Substitutions in a nanobody designed against NifZ

The starting design was a 123-residue nanobody (VHH) modelled against a surface of loops and strands on the nitrogen fixation protein NifZ from Pseudomonadota.

Target sequence: MDIAQLQPGDMVFAAEDIISDGEVPGYPQGTLIAAAGTRGVLINTGHYEEYPDDEFYLVRFEKVSGDLGFPVGCWPDELRTEVTP

Starting design: QVQLVESGGGVVQPGRSLRLSCAASGFTDRFVALGWYRQAPGKQRELVASILRIGGITNYADSVKGRFTISRDNSKNTMYLQMNSLKPEDTAVYYCARLPVFARLRPDYRNYWGQGTQVTVSS

In silico complex, binder last:
């Protein structure tokens, strides 16, 4: 399934380790948001008005505790639609 | 062009409540977090609470959970922080912020900050 076909509520997975390099609430710079293969839930898709060509995906990744984290904006190359064995 | 204006700060006794407001303007984006940060003298600025504009998902610092509540008024692009059971250690300048929520930040994206409002909790 192509990532562009996903709907809010669908599962996605981290394609590689996703590390915060900015101010994301709950994830200080340099912290691991999701290890490669971590499951997340797609919340929505969009773009900022200032950057209409930069489509992104809001994802809540499962934390080690099992709870969902704060939504994180991800670019298409940071996500995949299938678990990679 | 993005403007964030805090209000509602003041001096209160321990155990009392305050409600901070943040009037935001100059953007219509739904995919941003609005947040409250605070900075006490000699300390680093720390996250207090945040809310994703779309969907209303919230996050709180452990030190304020159960005492503070972040909320927003969608019609006015206004964010609030209800601060109950205030303690002397809550004394700080409180800042409203608009934050992009990206793990991998693009060079042209930036955070926006208000000028701050003082909260002092003392007898």
């Amino acid at each position: 399934m192509d990532i562009a076909q996903l709907q809010p509520g669908d599962m996605v997975f981290a394609a590689e380790d996703i590390i915060s390099d900015g101010e994301v609430p709950g994830y200080p710079q340099g912290t691991l948001i999701a290890a490669a293969g971590t499951r997340g839930v797609l919340i929505n898709t969009g773009h900022y008005e200032e950057y209409p060509d930069d489509e992104f995906y809001l994802v809540r990744f499962e934390k080690v505790s099992g709870d969902l984290g704060f939504p994180v904006g991800c670019w298409p190359d940071e996500l995949r639609t299938e678990v990679t064995p | 062009q993005v403007q964030l204006v805090e209000s509602g700060g003041g001096v209160v006794q321990p155990g009392r409540s305050l409600r901070l407001s943040c009037a935001a303007s100059g953007f219509t984006d739904r995919f941003v977090a609005l947040g409250w940060y605070r900075q006490a003298p000699g300390k680093q600025r720390e996250l207090v609470a945040s809310i994703l504009r779309i969907g209303g998902i919230t996050n709180y610092a452990d030190s304020v959970k159960g005492r503070f509540t972040i909320s927003r008024d969608n019609s006015k692009n206004t964010m609030y922080l209800q601060m109950n059971s205030l303690k002397p250690e809550d004394t700080a300048v409180y800042y409203c912020a608009r934050l992009p929520v990206f793990a991998r930040l693009r060079p042209d994206y930036r955070n926006y900050w208000g000028q701050g409002t003082q909260v002092t909790v003392s007898s």

Numbering is sequential along each chain, not by an antibody scheme. The binder's CDR1 lay against target Tyr48 and Glu49, and CDR2 covered target Pro25, Phe70 and Pro71. CDR3 ran across target Tyr48, Phe56 and Trp75, pairing its backbone with target Gly73 and Asp21.

All structures and statements about binding were predictions of interface quality, untested by experiment. Each design was built on the current lead, initially the starting design, and compared with it. A substitution was carried forward only where stated.

Design 1. D29K reversed the charge of binder Asp29, which rested on target Tyr48 and hydrogen-bonded to the backbone of target Glu49, near its acidic side chain. Binding was evaluated computationally, and the substitution hurt it. No reliable pose emerged, suggesting that the aspartate's contacts mattered more than relief of charge repulsion.

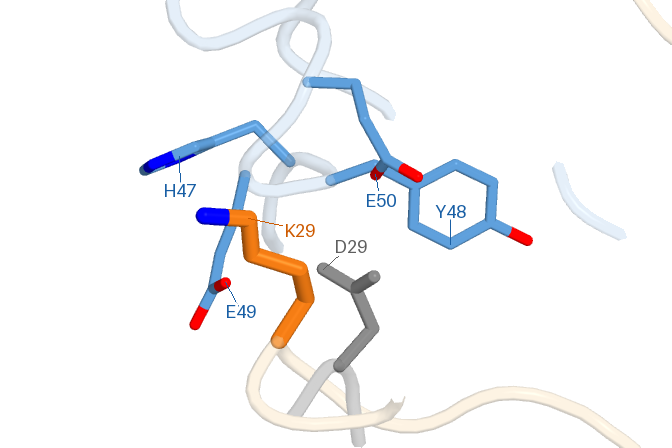
D29K, overlaid on the earlier pose near target Tyr48 and Glu49, with the old side chain gray, the new one orange and target residues blue. Only one of the repeated predictions is pictured each time, with dashes for its possible hydrogen bonds; the text goes by what most predictions agree on, which may be fewer bonds.

Design 2. R104K replaced binder Arg104, which lay against target Trp75 and Glu78 and formed a salt bridge with Asp77. Our model estimated that binding did not change. Lysine kept the Glu78 contact and a backbone hydrogen bond to Trp75, so the lost salt bridge and tryptophan packing appeared dispensable.

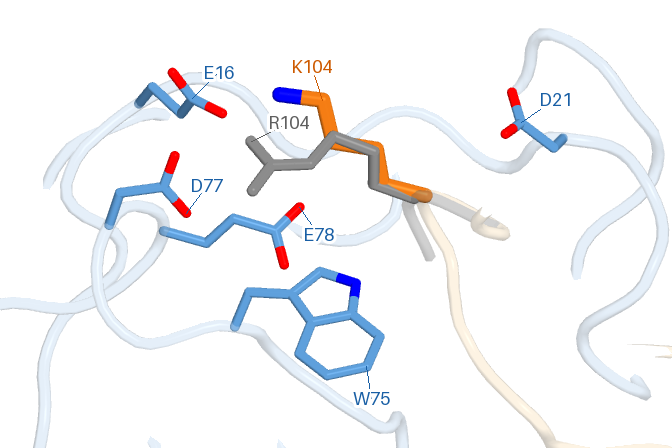
R104K beside target Trp75, Asp77 and Glu78.

Design 3. V101K put a long, charged side chain in place of binder Val101, whose backbone paired with that of target Gly73. With lysine introduced, binding was predicted to weaken greatly. The binder could no longer be placed with confidence, perhaps because the largely nonpolar surroundings could not accommodate a charge.

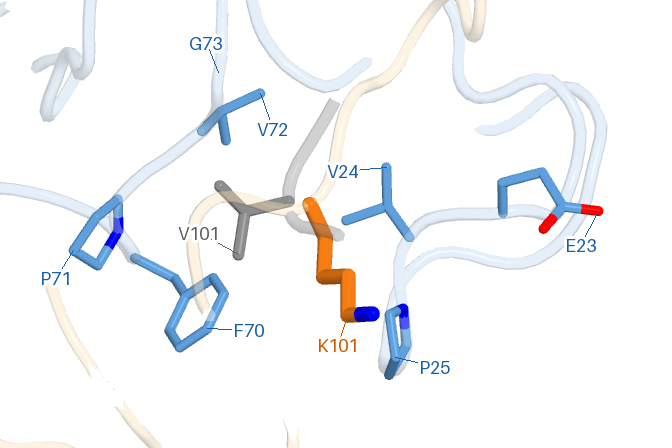
V101K among target Val24, Pro25, Phe70 and Gly73.

Design 4. A103S added a hydroxyl to binder Ala103, whose backbone bonded to that of target Asp21. The variant was predicted to bind as strongly as the current lead. Serine added hydrogen bonds to target Gly73 and Glu78, which may only have repaid the cost of removing water from the hydroxyl.

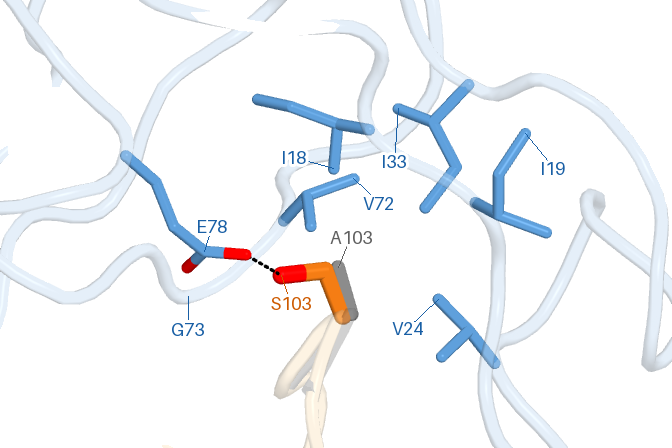
A103S near target Val24, Gly73 and Glu78.

Design 5. F102V shrank binder Phe102, which sat against target Tyr48, Phe56, Gly73 and Trp75. Relative to the current lead, it seemed to favor complex formation in the model, and it was carried forward. Valine reached the same partners, while binder Leu105 gained packing against target Asp21 and binder Asp108 lost its backbone bond to target Tyr51. A compact hydrophobe may have fitted more easily among the aromatic rings.

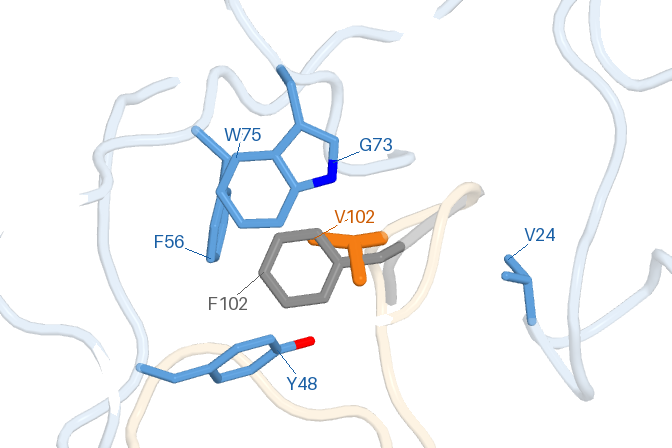
F102V among target Tyr48, Phe56, Gly73 and Trp75.

Design 6. V101K was made in the Val102 background, where binder Val101 touched target Phe56 and Leu58 and made backbone hydrogen bonds to Tyr48 and Gly73. On evaluation, the substitution severely hurt predicted binding. Again no dependable pose was found, consistent with a poorly tolerated charge at this position.

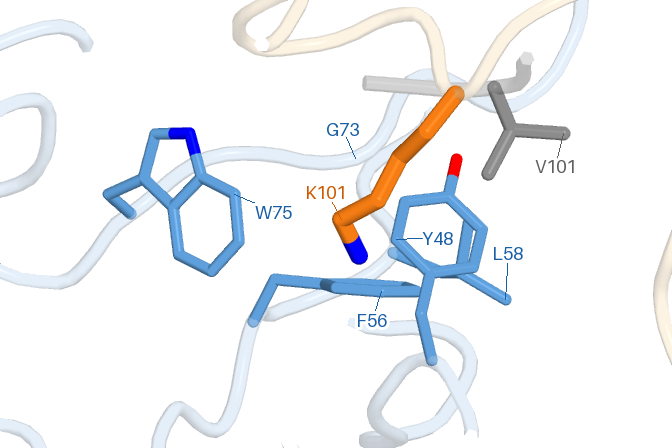
V101K, overlaid on the earlier pose near target Tyr48, Phe56 and Leu58.

Design 7. A33F enlarged binder Ala33, a CDR1 residue in contact with target Pro25. The model estimated no change in binding. The ring reached target Phe70 as well as Pro25, suggesting that there was room for bulk here but little reward for it.

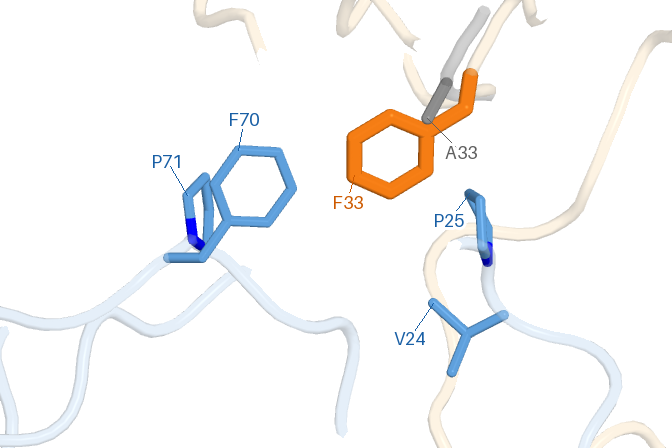
A33F beside target Pro25 and Phe70.

Design 8. D108M removed the charge of binder Asp108, which only grazed target Tyr51. With methionine introduced, binding was expected to stay about the same. The new residue lay against Tyr51 and bonded to it through its backbone, contacts that apparently contributed little.

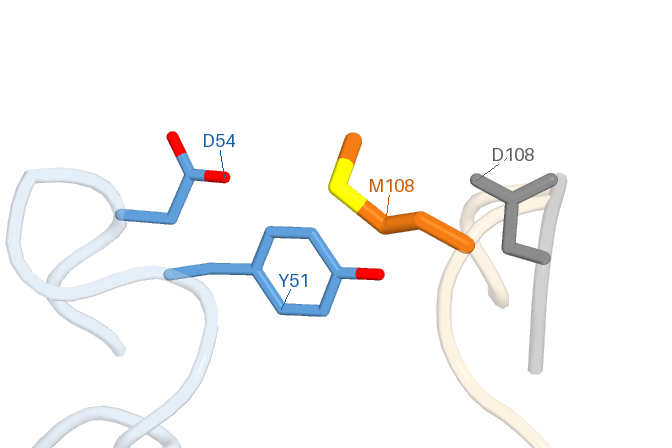
D108M near target Tyr51 and Asp54.

Design 9. N59S shortened binder Asn59, which rested on target Phe70 from CDR2. When assessed in the model, the variant bound as strongly as the current lead. Serine touched target Pro25 and Phe70 and hydrogen-bonded to the Gly26 backbone. Gains and losses elsewhere may have cancelled: binder Arg98 and Tyr112 engaged target Glu50, while binder Leu99 left target Pro25 and binder Asn111 lost its bond to target Glu23.

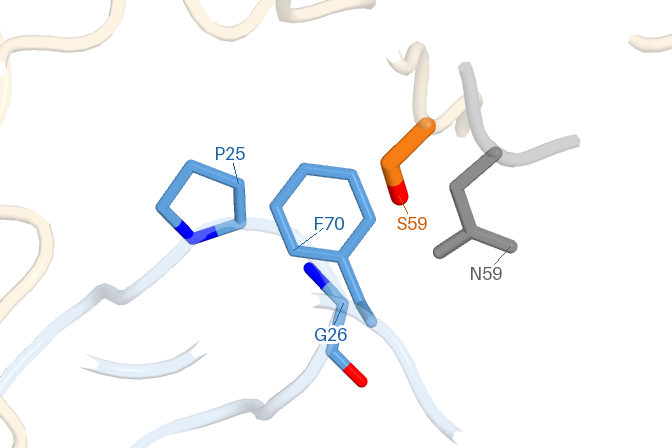
N59S beside target Pro25, Gly26 and Phe70.

Design 10. R106K replaced binder Arg106, which contacted target Tyr51 and Trp75 and formed a salt bridge with Asp54. Relative to the current lead, modelled complex formation seemed unaffected. Lysine preserved these interactions, so either cation probably served.

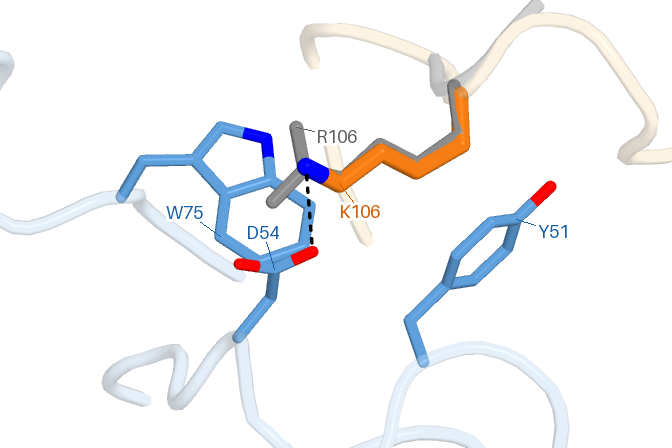
R106K with target Tyr51, Asp54 and Trp75.

Design 11. D108L put a branched hydrophobe in place of binder Asp108, at the fringe of target Tyr51. The substitution neither helped nor hurt computed binding. Like methionine, leucine gained packing and a backbone bond with Tyr51, again suggesting a permissive position.

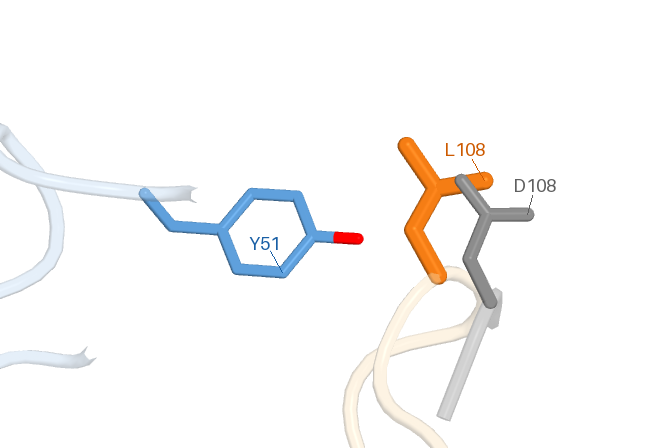
D108L beside target Tyr51.

Design 12. N59I exchanged the amide of binder Asn59, against target Phe70, for a branched hydrocarbon. Our model estimated that this boosted binding, and N59I/F102V became the current lead. Isoleucine spanned target Pro25 and Phe70. Target Glu23 gained contacts with binder Tyr37 and Leu99 and lost its bond to binder Asn111. Since serine had reached both rings without benefit, the larger nonpolar surface was a likely advantage.

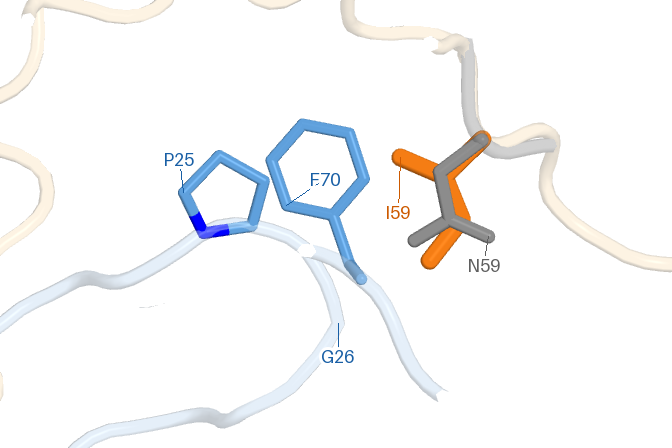
N59I beside target Pro25, Gly26 and Phe70.

Design 13. R106K was applied to the new lead, in which binder Arg106 touched target Trp75 and paired with Asp54. With lysine introduced, binding was predicted to remain about the same. Both interactions persisted and target Tyr51 was also contacted, again implying that the two cations were interchangeable.

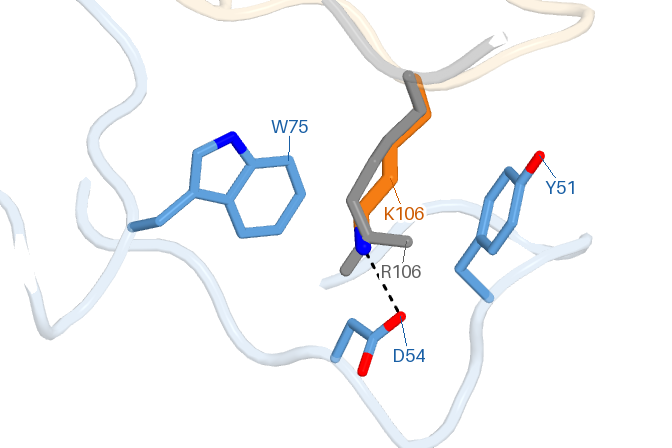
R106K near target Tyr51, Asp54 and Trp75.

Design 14. V101P constrained binder Val101, which touched target Leu58 and made backbone bonds to Tyr48 and Gly73. The variant was predicted to bind less strongly than the current lead. Proline kept the Gly73 bond and touched target Phe56 but lost the Tyr48 bond, plausibly because it lacks an amide hydrogen. Binder Val102 also left target Tyr48, and binder Tyr37 left target Glu23.

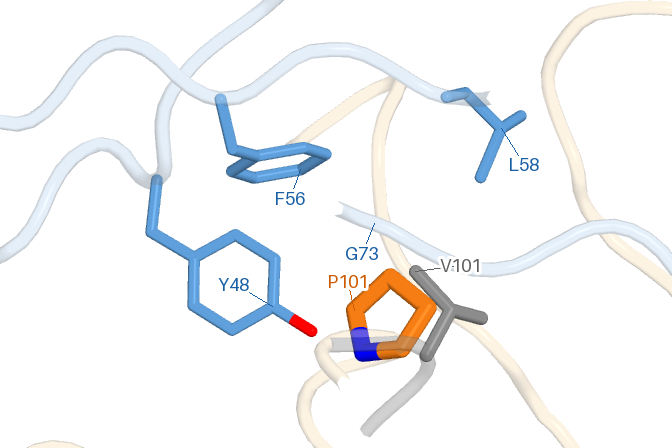
V101P among target Tyr48, Phe56, Leu58 and Gly73.

Design 15. L105R placed a cation at binder Leu105, which lay against target Asp21 and made a backbone bond to it. The substitution seemed to favor modelled complex formation, and N59I/F102V/L105R became the current lead. Arginine extended along target Asp21 and Gly22 and hydrogen-bonded to the Glu23 backbone, while binder Phe31 gained packing against target Tyr48. A long, positive hydrogen-bond donor probably suited this acidic loop, although no salt bridge appeared.

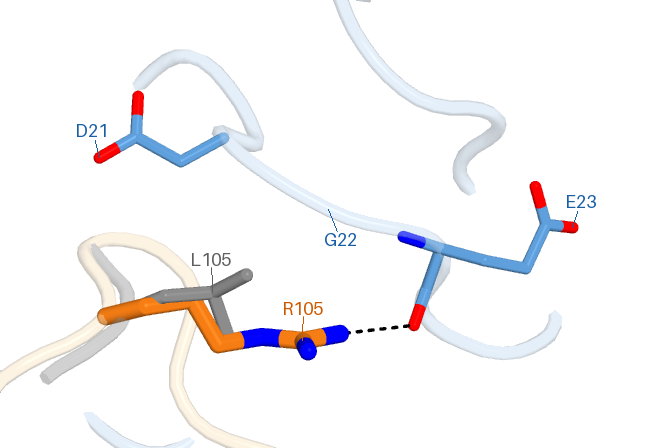
L105R along target Asp21, Gly22 and Glu23.

Design 16. I51R replaced binder Ile51, which scarcely reached target Phe70. Binding was evaluated in the model, and the substitution hurt it. Arginine found no consistent partner on the target, and binder Tyr109 lost contact with target Trp75. The contacts did not clearly explain the result, though the nanobody's own packing may have been disturbed.

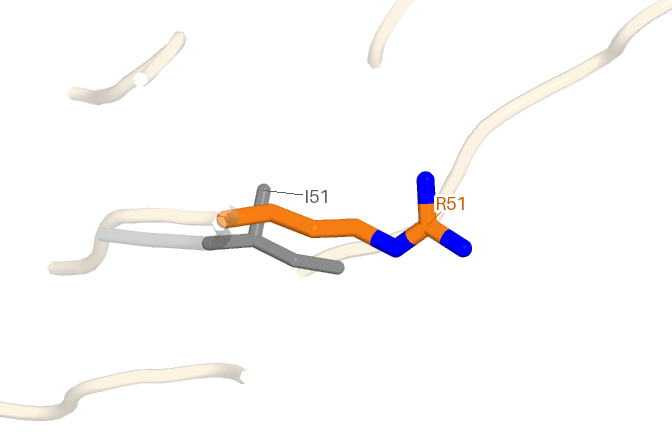
I51R, with no target residue close enough to be drawn.

Design 17. V101Q gave a polar side chain to binder Val101, whose backbone bonded to target Tyr48 and Gly73. The model estimated that binding diminished. Glutamine kept both bonds, touched target Pro25 and Phe70, and bonded to the Pro25 and Pro71 backbones. Binder Ile59, however, lost its Pro25 contact, so the longer side chain may have disrupted better nonpolar packing.

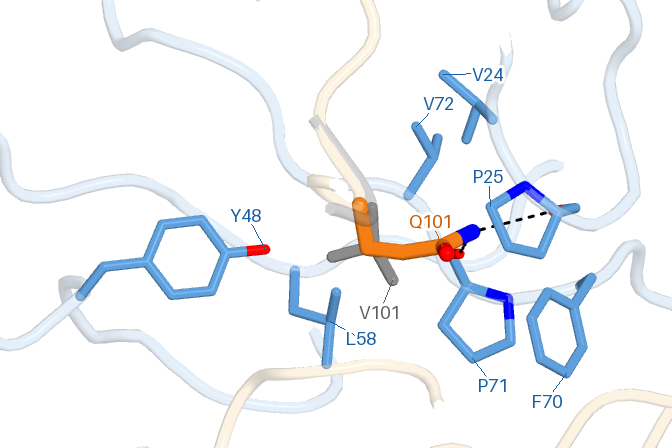
V101Q among target Pro25, Tyr48, Phe70 and Pro71.

Design 18. P100L replaced binder Pro100, which only brushed target Glu23, Val24 and Tyr48. With leucine introduced, binding was predicted to improve, and the substitution joined the current lead. Leucine settled against Tyr48, and binder Asn111 bonded to the target Glu23 backbone. Better coverage of the tyrosine, a less constrained loop or both could have been responsible.

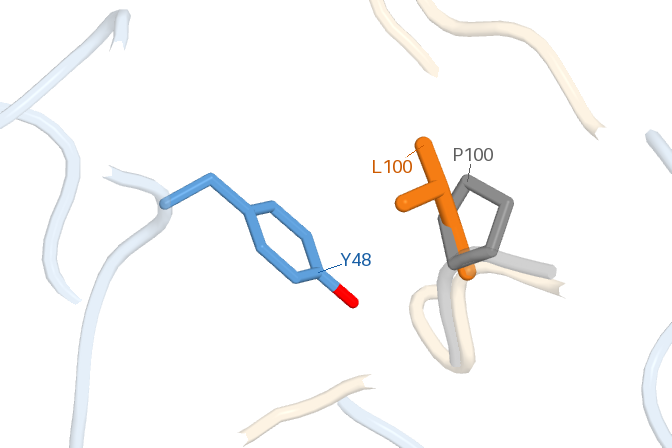
P100L beside target Tyr48.

Design 19. V102S put a small polar residue at binder Val102, which contacted target Tyr48, Phe56, Gly73 and Trp75. The variant was predicted to bind far less strongly than the current lead. Serine retained only Phe56, while binder Ala33 lost target Pro25 and Phe70 and binder Ile57 lost target Arg60. Serine was probably too small and polar for this aromatic site.

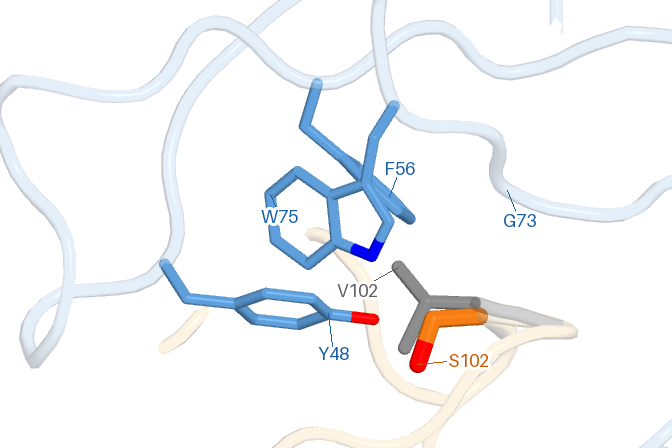
V102S among target Tyr48, Phe56, Gly73 and Trp75.

The best design overall was design 18, N59I/P100L/F102V/L105R. Its interface was modelled with confidence, and its predicted binding was far better than that of the starting design.

Final sequence: QVQLVESGGGVVQPGRSLRLSCAASGFTDRFVALGWYRQAPGKQRELVASILRIGGITIYADSVKGRFTISRDNSKNTMYLQMNSLKPEDTAVYYCARLLVVARRRPDYRNYWGQGTQVTVSS

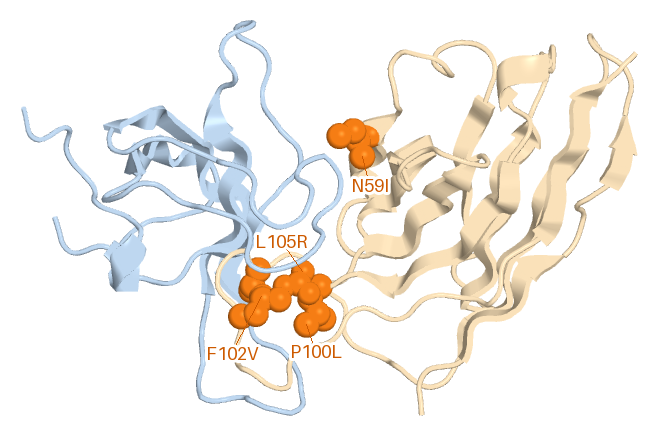
The final complex, with the target pale blue, the binder pale orange and side chains that differ from the start as orange spheres.

The predictions favored a binder that met the target's rings with aliphatic side chains: leucine at binder position 100 against target Tyr48, valine at 102 among target Tyr48, Phe56 and Trp75, and isoleucine at 59 across target Pro25 and Phe70. Binder Val101, with backbone bonds to target Tyr48 and Gly73, was preferred to every replacement tried, and arginine at binder position 105 suited the acidic target loop from Asp21 to Glu23. Lysine served as well as arginine at binder positions 104 and 106, while extra contacts at 33, 103 and 108 brought no predicted gain. The predictions argued against lysine, glutamine or proline at binder position 101, serine at 102, lysine at 29 and arginine at 51.